Sequence variants of a minibinder against a bacterial PTS EIIB type-4 domain-containing protein

The starting design is an 81-residue minibinder that lays its second and third helices against a bacterial PTS EIIB type-4 domain-containing protein.

Target sequence: MAVVLVRIDDRLIHGQVVEGWVPVFRVQRIVVASEPAAADPTYRALMALSVPEEVALEVLPVAQAAKALEGPGVAADRTLVLVAGPQEALALLDAGARFDSLNVGGLHYAAGTLQIGKAIFLSDEDMRALDSIAARGVRIEGRAVPGDTPVDVLSLMRTKA

Starting binder: GDEEIERELDRIISQFEKGAKASIVLADLLAFFIKLLANSPNKPKKVAEYEKVYKAFKSGKISLKEMRKKLKKILREVLAE

The predicted pose of the binder on its target:
């Protein structure tokens, strides 16, 4: 399996990704699993502007992304998977994707959310999805960039809730 | 509101002046504009306008000052929708 990172980031592709995670993990392929982004080809066009030319980009609905992760391109390429939220990460698992770990990179403030890190704000629905992901045996960490000390998202979530 | 959105664009662009790596700032600008244009009734046109500005700046055909002016024009037009 050539998936090197599965990351939750509500901005999907931005500076931390292109200059942090992509070079550090020697990413060759990015798969964005997002219903809104997949529904609008202009999003893919804009995202492609920021992705290095040598890095392949796929922007797909969650079910199709799960299938693509079994495909020959992902099998051959070091692959970064991006989702906007924990619900999409759980939906990838429900659709048959397999991964051992999940990075919580960024989830913005919204009313009623619980802050568990500088850039990590969780709704009740987010917390339920993360619990379900953990119950599947997936290790969950919080890091914005590769150099950060990982935060134990589940421990903080359960302590602060 | 509109003032918070304008301040966020200014914040992102000002990172060039603070010496941030161009690739980081350009990626953050793209993320900002993707969100801004999500519900624009003129999305294909505004996307094309942004793409031209982005490519012109990245290739060195326009200055940072010119890019800022053009991006702020796109922002104001979208906010006026």
């Amino acid at each position: 399996m050539a998936v090197v990172l599965v990351r939750i980031d509500d901005r999907l592709i931005h500076g931390q990704v292109v200059e942090g995670w992509v070079p550090v993990f020697r990413v060759q392929r990015i798969v964005v699993a997002s219903e809104p982004a997949a529904a609008d080809p202009t999003y893919r066009a804009l995202m492609a502007l920021s992705v290095p030319e040598e890095v392949a980009l796929e922007v797909l609905p969650v079910a199709q992304a799960a299938k693509a992760l079994e495909g020959p391109g992902v099998a051959a390429d070091r692959t970064l998977v991006l989702v906007a939220g924990p619900q999409e990460a759980l939906a990838l698992l429900d659709a048959g994707a397999r991964f051992d770990s999940l990075n919580v990179g960024g989830l913005h403030y919204a009313a009623g959310t619980l802050q568990i890190g500088k850039a990590i704000f969780l709704s009740d629905e987010d917390m339920r999805a993360l619990d379900s992901i953990a119950a599947r045996g997936v290790r969950i960490e919080g890091r914005a960039v590769p150099g950060d000390t990982p935060v134990d998202v589940l421990s903080l979530m359960r302590t602060k809730a | 509101g509109d003032e918070e959105i304008e301040r966020e664009l200014d914040r992102i662009i000002s990172q060039f002046e603070k010496g941030a790596k161009a690739s980081i700032v350009l990626a953050d600008l793209l993320a900002f504009f993707i969100k801004l244009l999500a519900n624009s009734p003129n999305k294909p046109k505004k996307v094309a306008e942004y793409e031209k500005v982005y490519k012109a700046f990245k290739s060195g055909k326009i200055s940072l000052k010119e890019m800022r002016k053009k991006l702020k024009k796109i922002l104001r037009e979208v906010l006026a929708e």

On helix 2, Ser23 hydrogen-bonds to target Glu19, which also forms a salt bridge with Lys21 in the preceding binder loop. Binder Ile24, Ala27 and Asp28 cover the target stretch from His14 to Glu19, while Leu30 and Ile34 meet a largely hydrophobic target patch around Leu46. Helix 3 brings Val47, Tyr50 and Tyr54 to that patch and Lys43 to target Asp40. All structures and mutational effects here come from computation, with nothing measured. Each variant is built on the best design so far, the incumbent, and compared with it.

1. The mutation is lysine 43 to arginine, on helix 3, where the lysine forms a salt bridge with target Asp40. The variant underperforms in silico and is dropped. It cannot be placed reliably on the target. Since the charge is conserved, arginine's larger, flatter head may be the difficulty.

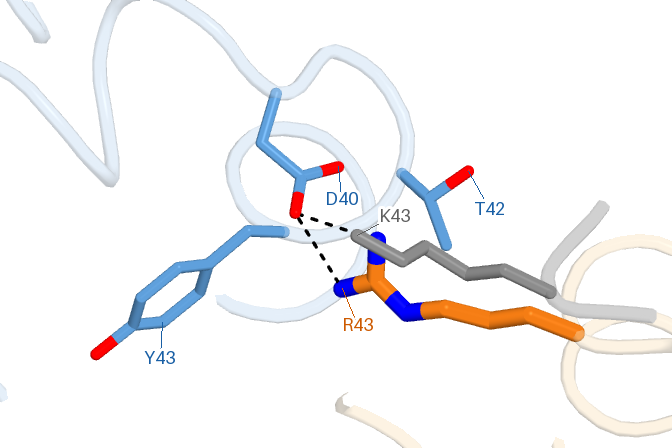
Lysine 43 to arginine near target Asp40, Thr42 and Tyr43, with the old side chain gray, the new one orange and target residues blue. Dashes in these pictures mark polar contacts in a single prediction; the text counts only contacts that most of the models share.

2. Alanine 27 to asparagine alters a helix 2 residue that rests against target His14 and Val18. Predicted affinity falls, and alanine stays. No dependable binding geometry emerges, but a polar amide plausibly fits badly where a methyl group sat.

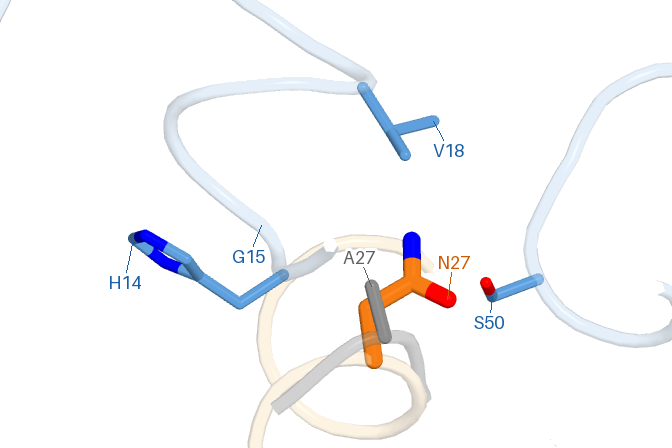
Alanine 27 to asparagine, with target His14, Gly15, Val18 and Ser50.

3. Alanine 31 to proline changes a helix 2 position that only grazes target Arg11, Ile13 and His14. The variant is predicted to bind better and becomes the incumbent. Pro31 sits against target Arg11 and His14, and binder Leu30 reaches target Ile13, although Ile24 loses its packing with target Gly15, as does Lys43 with target Asp40. Proline usually strains a helix, but here its ring may fill enough space beside the target loop to compensate.

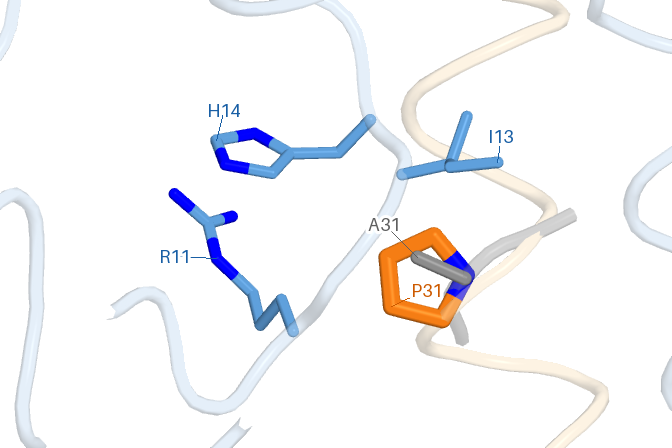
Alanine 31 to proline beside target Arg11, Ile13 and His14.

4. This variant combines alanine 27 to isoleucine, leucine 30 to serine and tyrosine 54 to phenylalanine. Ala27 touches target His14 and Val18, Leu30 touches target Ile13, Leu46 and Met47, and Tyr54 lies on target Leu49 and hydrogen-bonds to its backbone. The combination is far inferior by the score and is discarded. There is no trustworthy model of the complex, and added bulk, lost hydrophobic surface and a missing hydroxyl could each contribute.

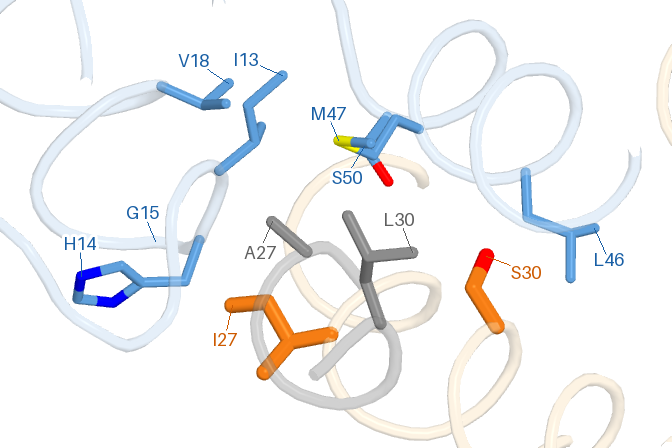
Alanine 27 to isoleucine and leucine 30 to serine, with target residues including His14, Val18, Leu46 and Met47.

5. Alanine 27 to isoleucine now comes alone, again facing target His14 and Val18. Predicted affinity falls steeply, so the incumbent stands. The binder's placement is uncertain, but this mutation could by itself account for the previous result. With both polar and hydrophobic replacements losing, size is the likely problem.

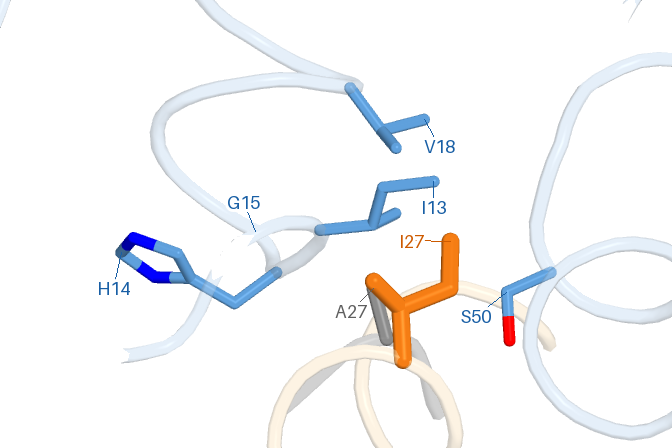
Alanine 27 to isoleucine among target Ile13, His14, Gly15, Val18 and Ser50.

6. Tyrosine 50 to glycine replaces a helix 3 ring that lies across target Leu46 and Leu49. The mutation is predicted to destabilize the complex greatly and is not kept. No convincing arrangement is found. Glycine probably uncovers both leucines and may also loosen the helix.

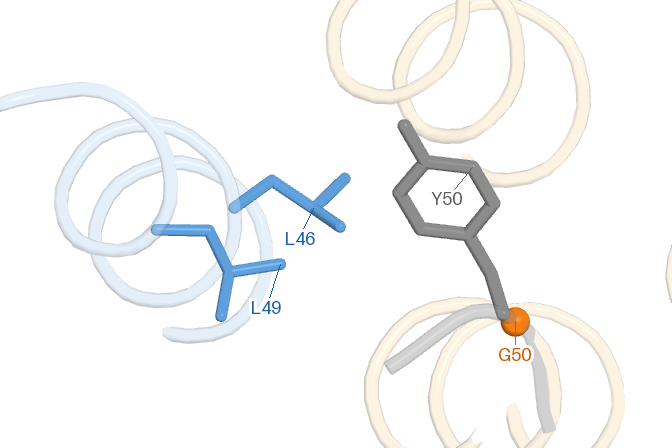
Tyrosine 50 to glycine, laid onto the earlier design's pose, with target Leu46 and Leu49.

7. Tyrosine 54 to histidine changes the helix 3 residue that contacts target Leu49 and hydrogen-bonds to its backbone. This variant outperforms the incumbent by a wide margin in silico and replaces it. His54 keeps the side-chain contact without the hydrogen bond, and binder Ile34 picks up target Met47. A smaller ring may let the helices settle more comfortably, though the contacts hardly explain so large a gain.

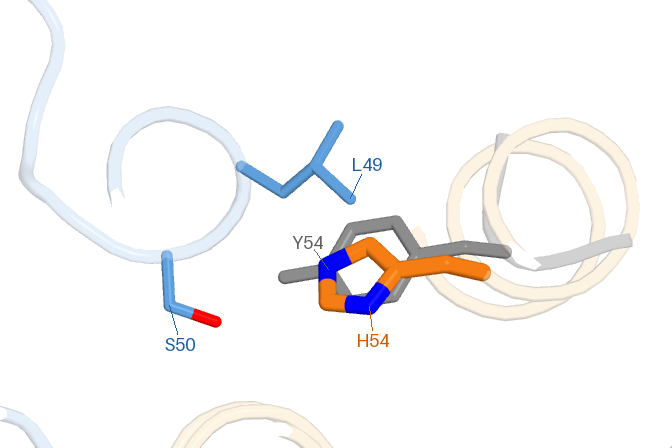
Tyrosine 54 to histidine next to target Leu49 and Ser50.

8. Glutamate 51 to histidine affects another helix 3 residue leaning on target Leu49. The variant is predicted to bind worse, and glutamate remains. His51 touches the same leucine, so the contacts offer no explanation. Glutamate's charge or its stronger helix preference may matter.

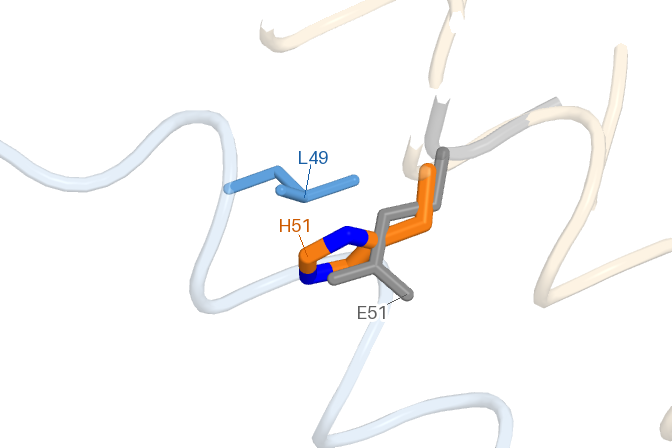
Glutamate 51 to histidine beside target Leu49.

9. Alanine 27 to asparagine returns, now alongside Pro31 and His54, with the alanine still against target His14 and Val18. Predicted affinity drops sharply, and the mutation is rejected. Asn27 meets target Gly15 and Val18 and hydrogen-bonds to target Ser50. However, target Glu19 loses its salt bridge with binder Lys21 and its packing with Ser23, and binder Ile34 leaves target Met47. The larger residue appears to buy a hydrogen bond by displacing its neighbours.

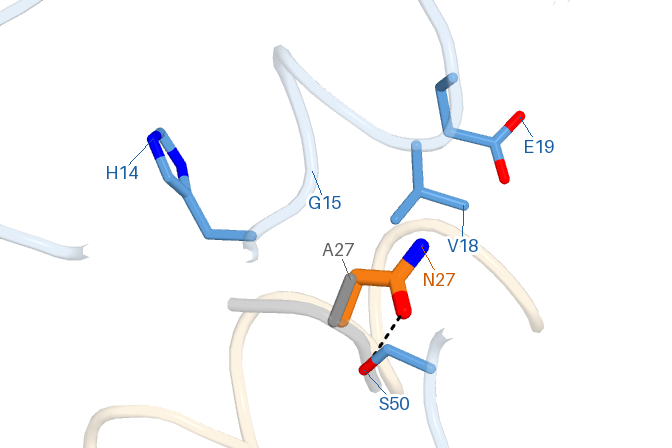
Alanine 27 to asparagine, with target His14, Gly15, Val18, Glu19 and Ser50.

10. Glutamate 51 to tryptophan revisits the residue bordering target Leu49. The variant underperforms badly in silico and is set aside. For all its extra surface, Trp51 engages only that same leucine. As with histidine, trading a flexible, charged side chain for a ring may be the cost.

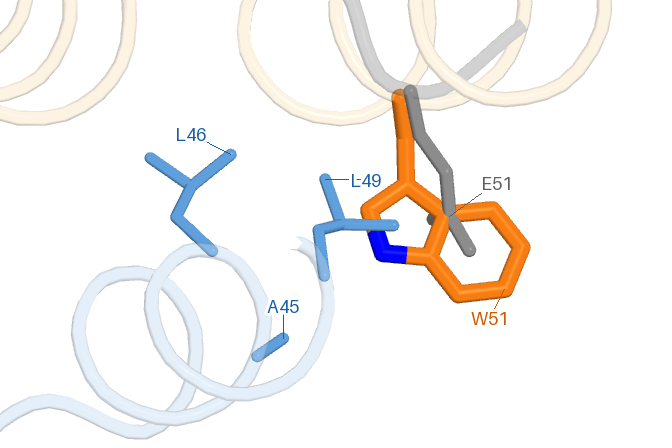
Glutamate 51 to tryptophan near target Ala45, Leu46 and Leu49.

11. Isoleucine 24 to leucine, isoleucine 34 to leucine and histidine 54 to glutamine come together. Ile24 contacts target Glu19, Ile34 contacts target Tyr43, Leu46 and Met47, and His54 contacts target Leu49. The result is predicted to bind far worse, leaving the incumbent in place. Its binding mode is unresolved. Altered shape at position 34 or loss of the ring at 54 could matter, but no mutation can be singled out.

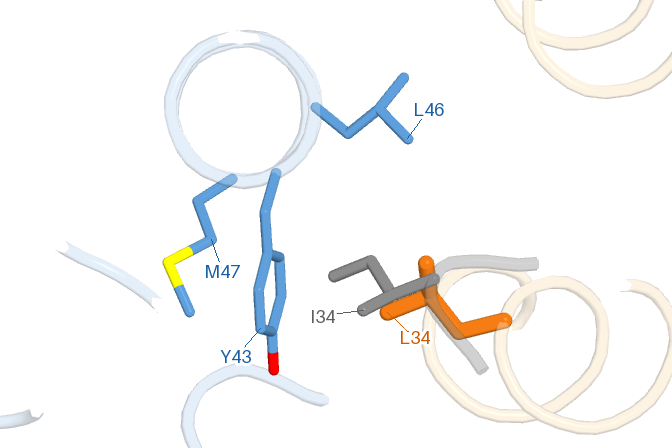
Isoleucine 34 to leucine, with target Tyr43, Leu46 and Met47.

12. Aspartate 28 to isoleucine swaps the helix 2 residue that hydrogen-bonds to the backbone of target Gly15. The change is predicted to destabilize the complex severely, so aspartate is retained. No reliable structure is available, but isoleucine's side chain cannot accept a hydrogen bond and probably leaves that backbone group without a partner.

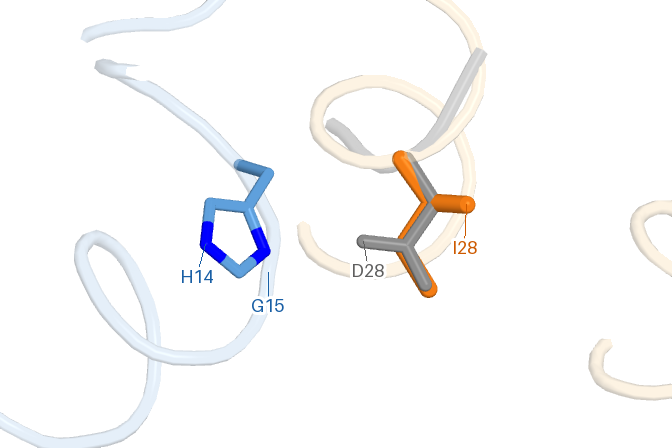
Aspartate 28 to isoleucine beside target His14 and Gly15.

13. Leucine 30 to valine shortens a helix 2 side chain that currently touches target Leu46, Met47 and Ser50. Predicted affinity rises, making this the incumbent. Of those partners, Val30 keeps only Leu46. A compact hydrophobic residue may ease crowding between the two proteins.

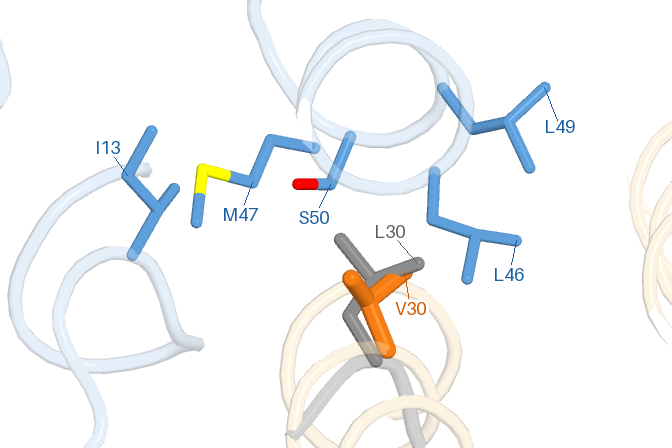
Leucine 30 to valine among target Ile13, Leu46, Met47, Leu49 and Ser50.

14. Serine 23 to arginine and isoleucine 24 to alanine on helix 2 accompany valine 47 to glycine on helix 3. Ser23 and Ile24 touch target Glu19, the serine with a hydrogen bond, while Val47 rests on target Thr42 and Leu46. The variant is superior by the score, and all three mutations carry forward. Arg23 lacks that hydrogen bond but stretches over target Val18, Glu19 and Pro52. Ala24 fits against target Gly15 and Glu19, and Gly47 makes little contact. Binder Lys21 also gains packing with target Glu19, as does Lys43 with target Tyr43. Arginine's reach may help, as may reduced bulk elsewhere, but the effects cannot be separated.

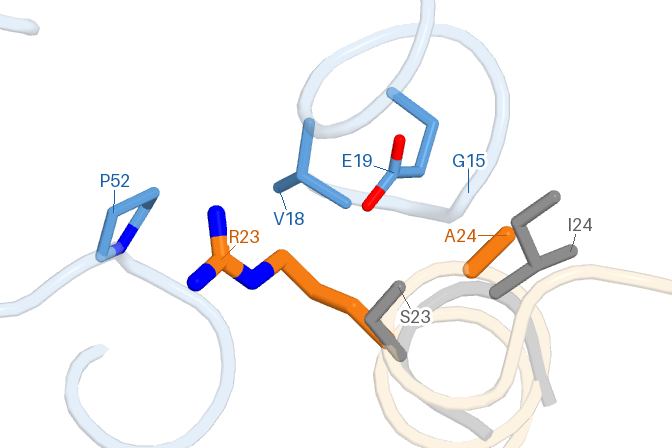
Serine 23 to arginine and isoleucine 24 to alanine, with target Gly15, Val18, Glu19 and Pro52.

15. Leucine 37 to valine trims a helix 2 residue that just brushes target Leu46. Predicted affinity is essentially unchanged, and the incumbent stays. Val37 has no consistent target contact, and binder Lys43 loses its packing with target Tyr43. Position 37 is probably too peripheral for this swap to matter.

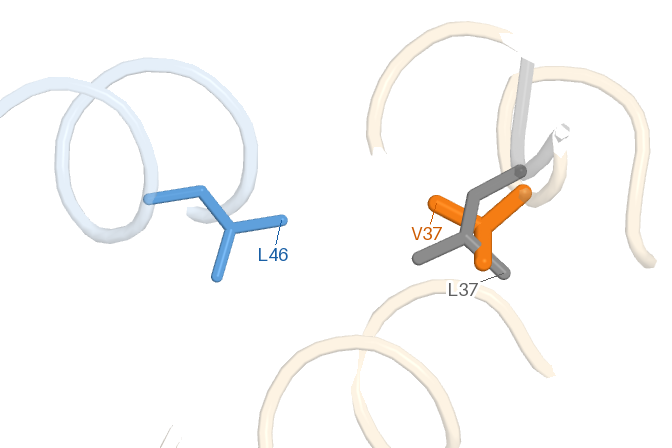
Leucine 37 to valine near target Leu46.

The best design overall is variant 14, which carries Arg23, Ala24, Val30, Pro31, Gly47 and His54. It has a confidently modelled interface and is predicted to bind far better than the start.

Final binder: GDEEIERELDRIISQFEKGAKARAVLADLVPFFIKLLANSPNKPKKGAEYEKVHKAFKSGKISLKEMRKKLKKILREVLAE

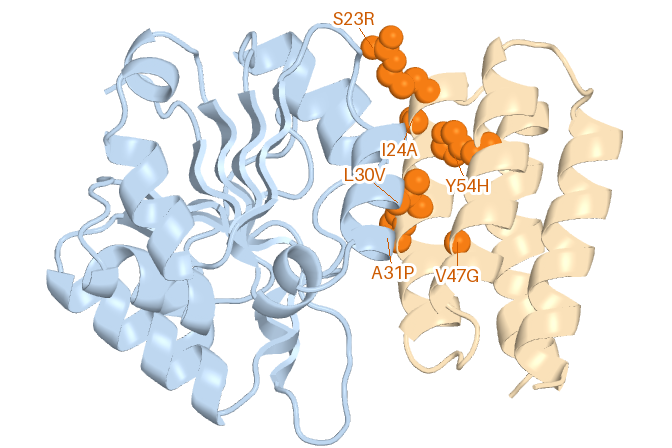
The final complex, with the target pale blue, the binder pale orange and side chains that differ from the start as orange spheres.

Along the target stretch from Arg11 to Glu19, the predictions favor a close-fitting helix 2. That means a small alanine at binder position 27, a hydrogen-bond acceptor such as aspartate at 28, and proline at 31. Binder Lys21 supplies the positive charge for target Glu19, flanked by Arg23 and Ala24, which are supported only as a set with Gly47.

Over the target patch of Tyr43, Leu46, Met47 and Leu49, they favor a compact valine at binder position 30, tyrosine at 50 and histidine at 54. Binder Ile34 adds broad hydrophobic contact, though it is never varied alone. Lysine is preferred to arginine at 43, opposite target Asp40, and glutamate to either ring tried at 51. The predictions argue against enlarging position 27, making 28 hydrophobic or stripping the side chain from 50. On this surface, fit appears to count for more than extra bulk or an additional hydrogen bond.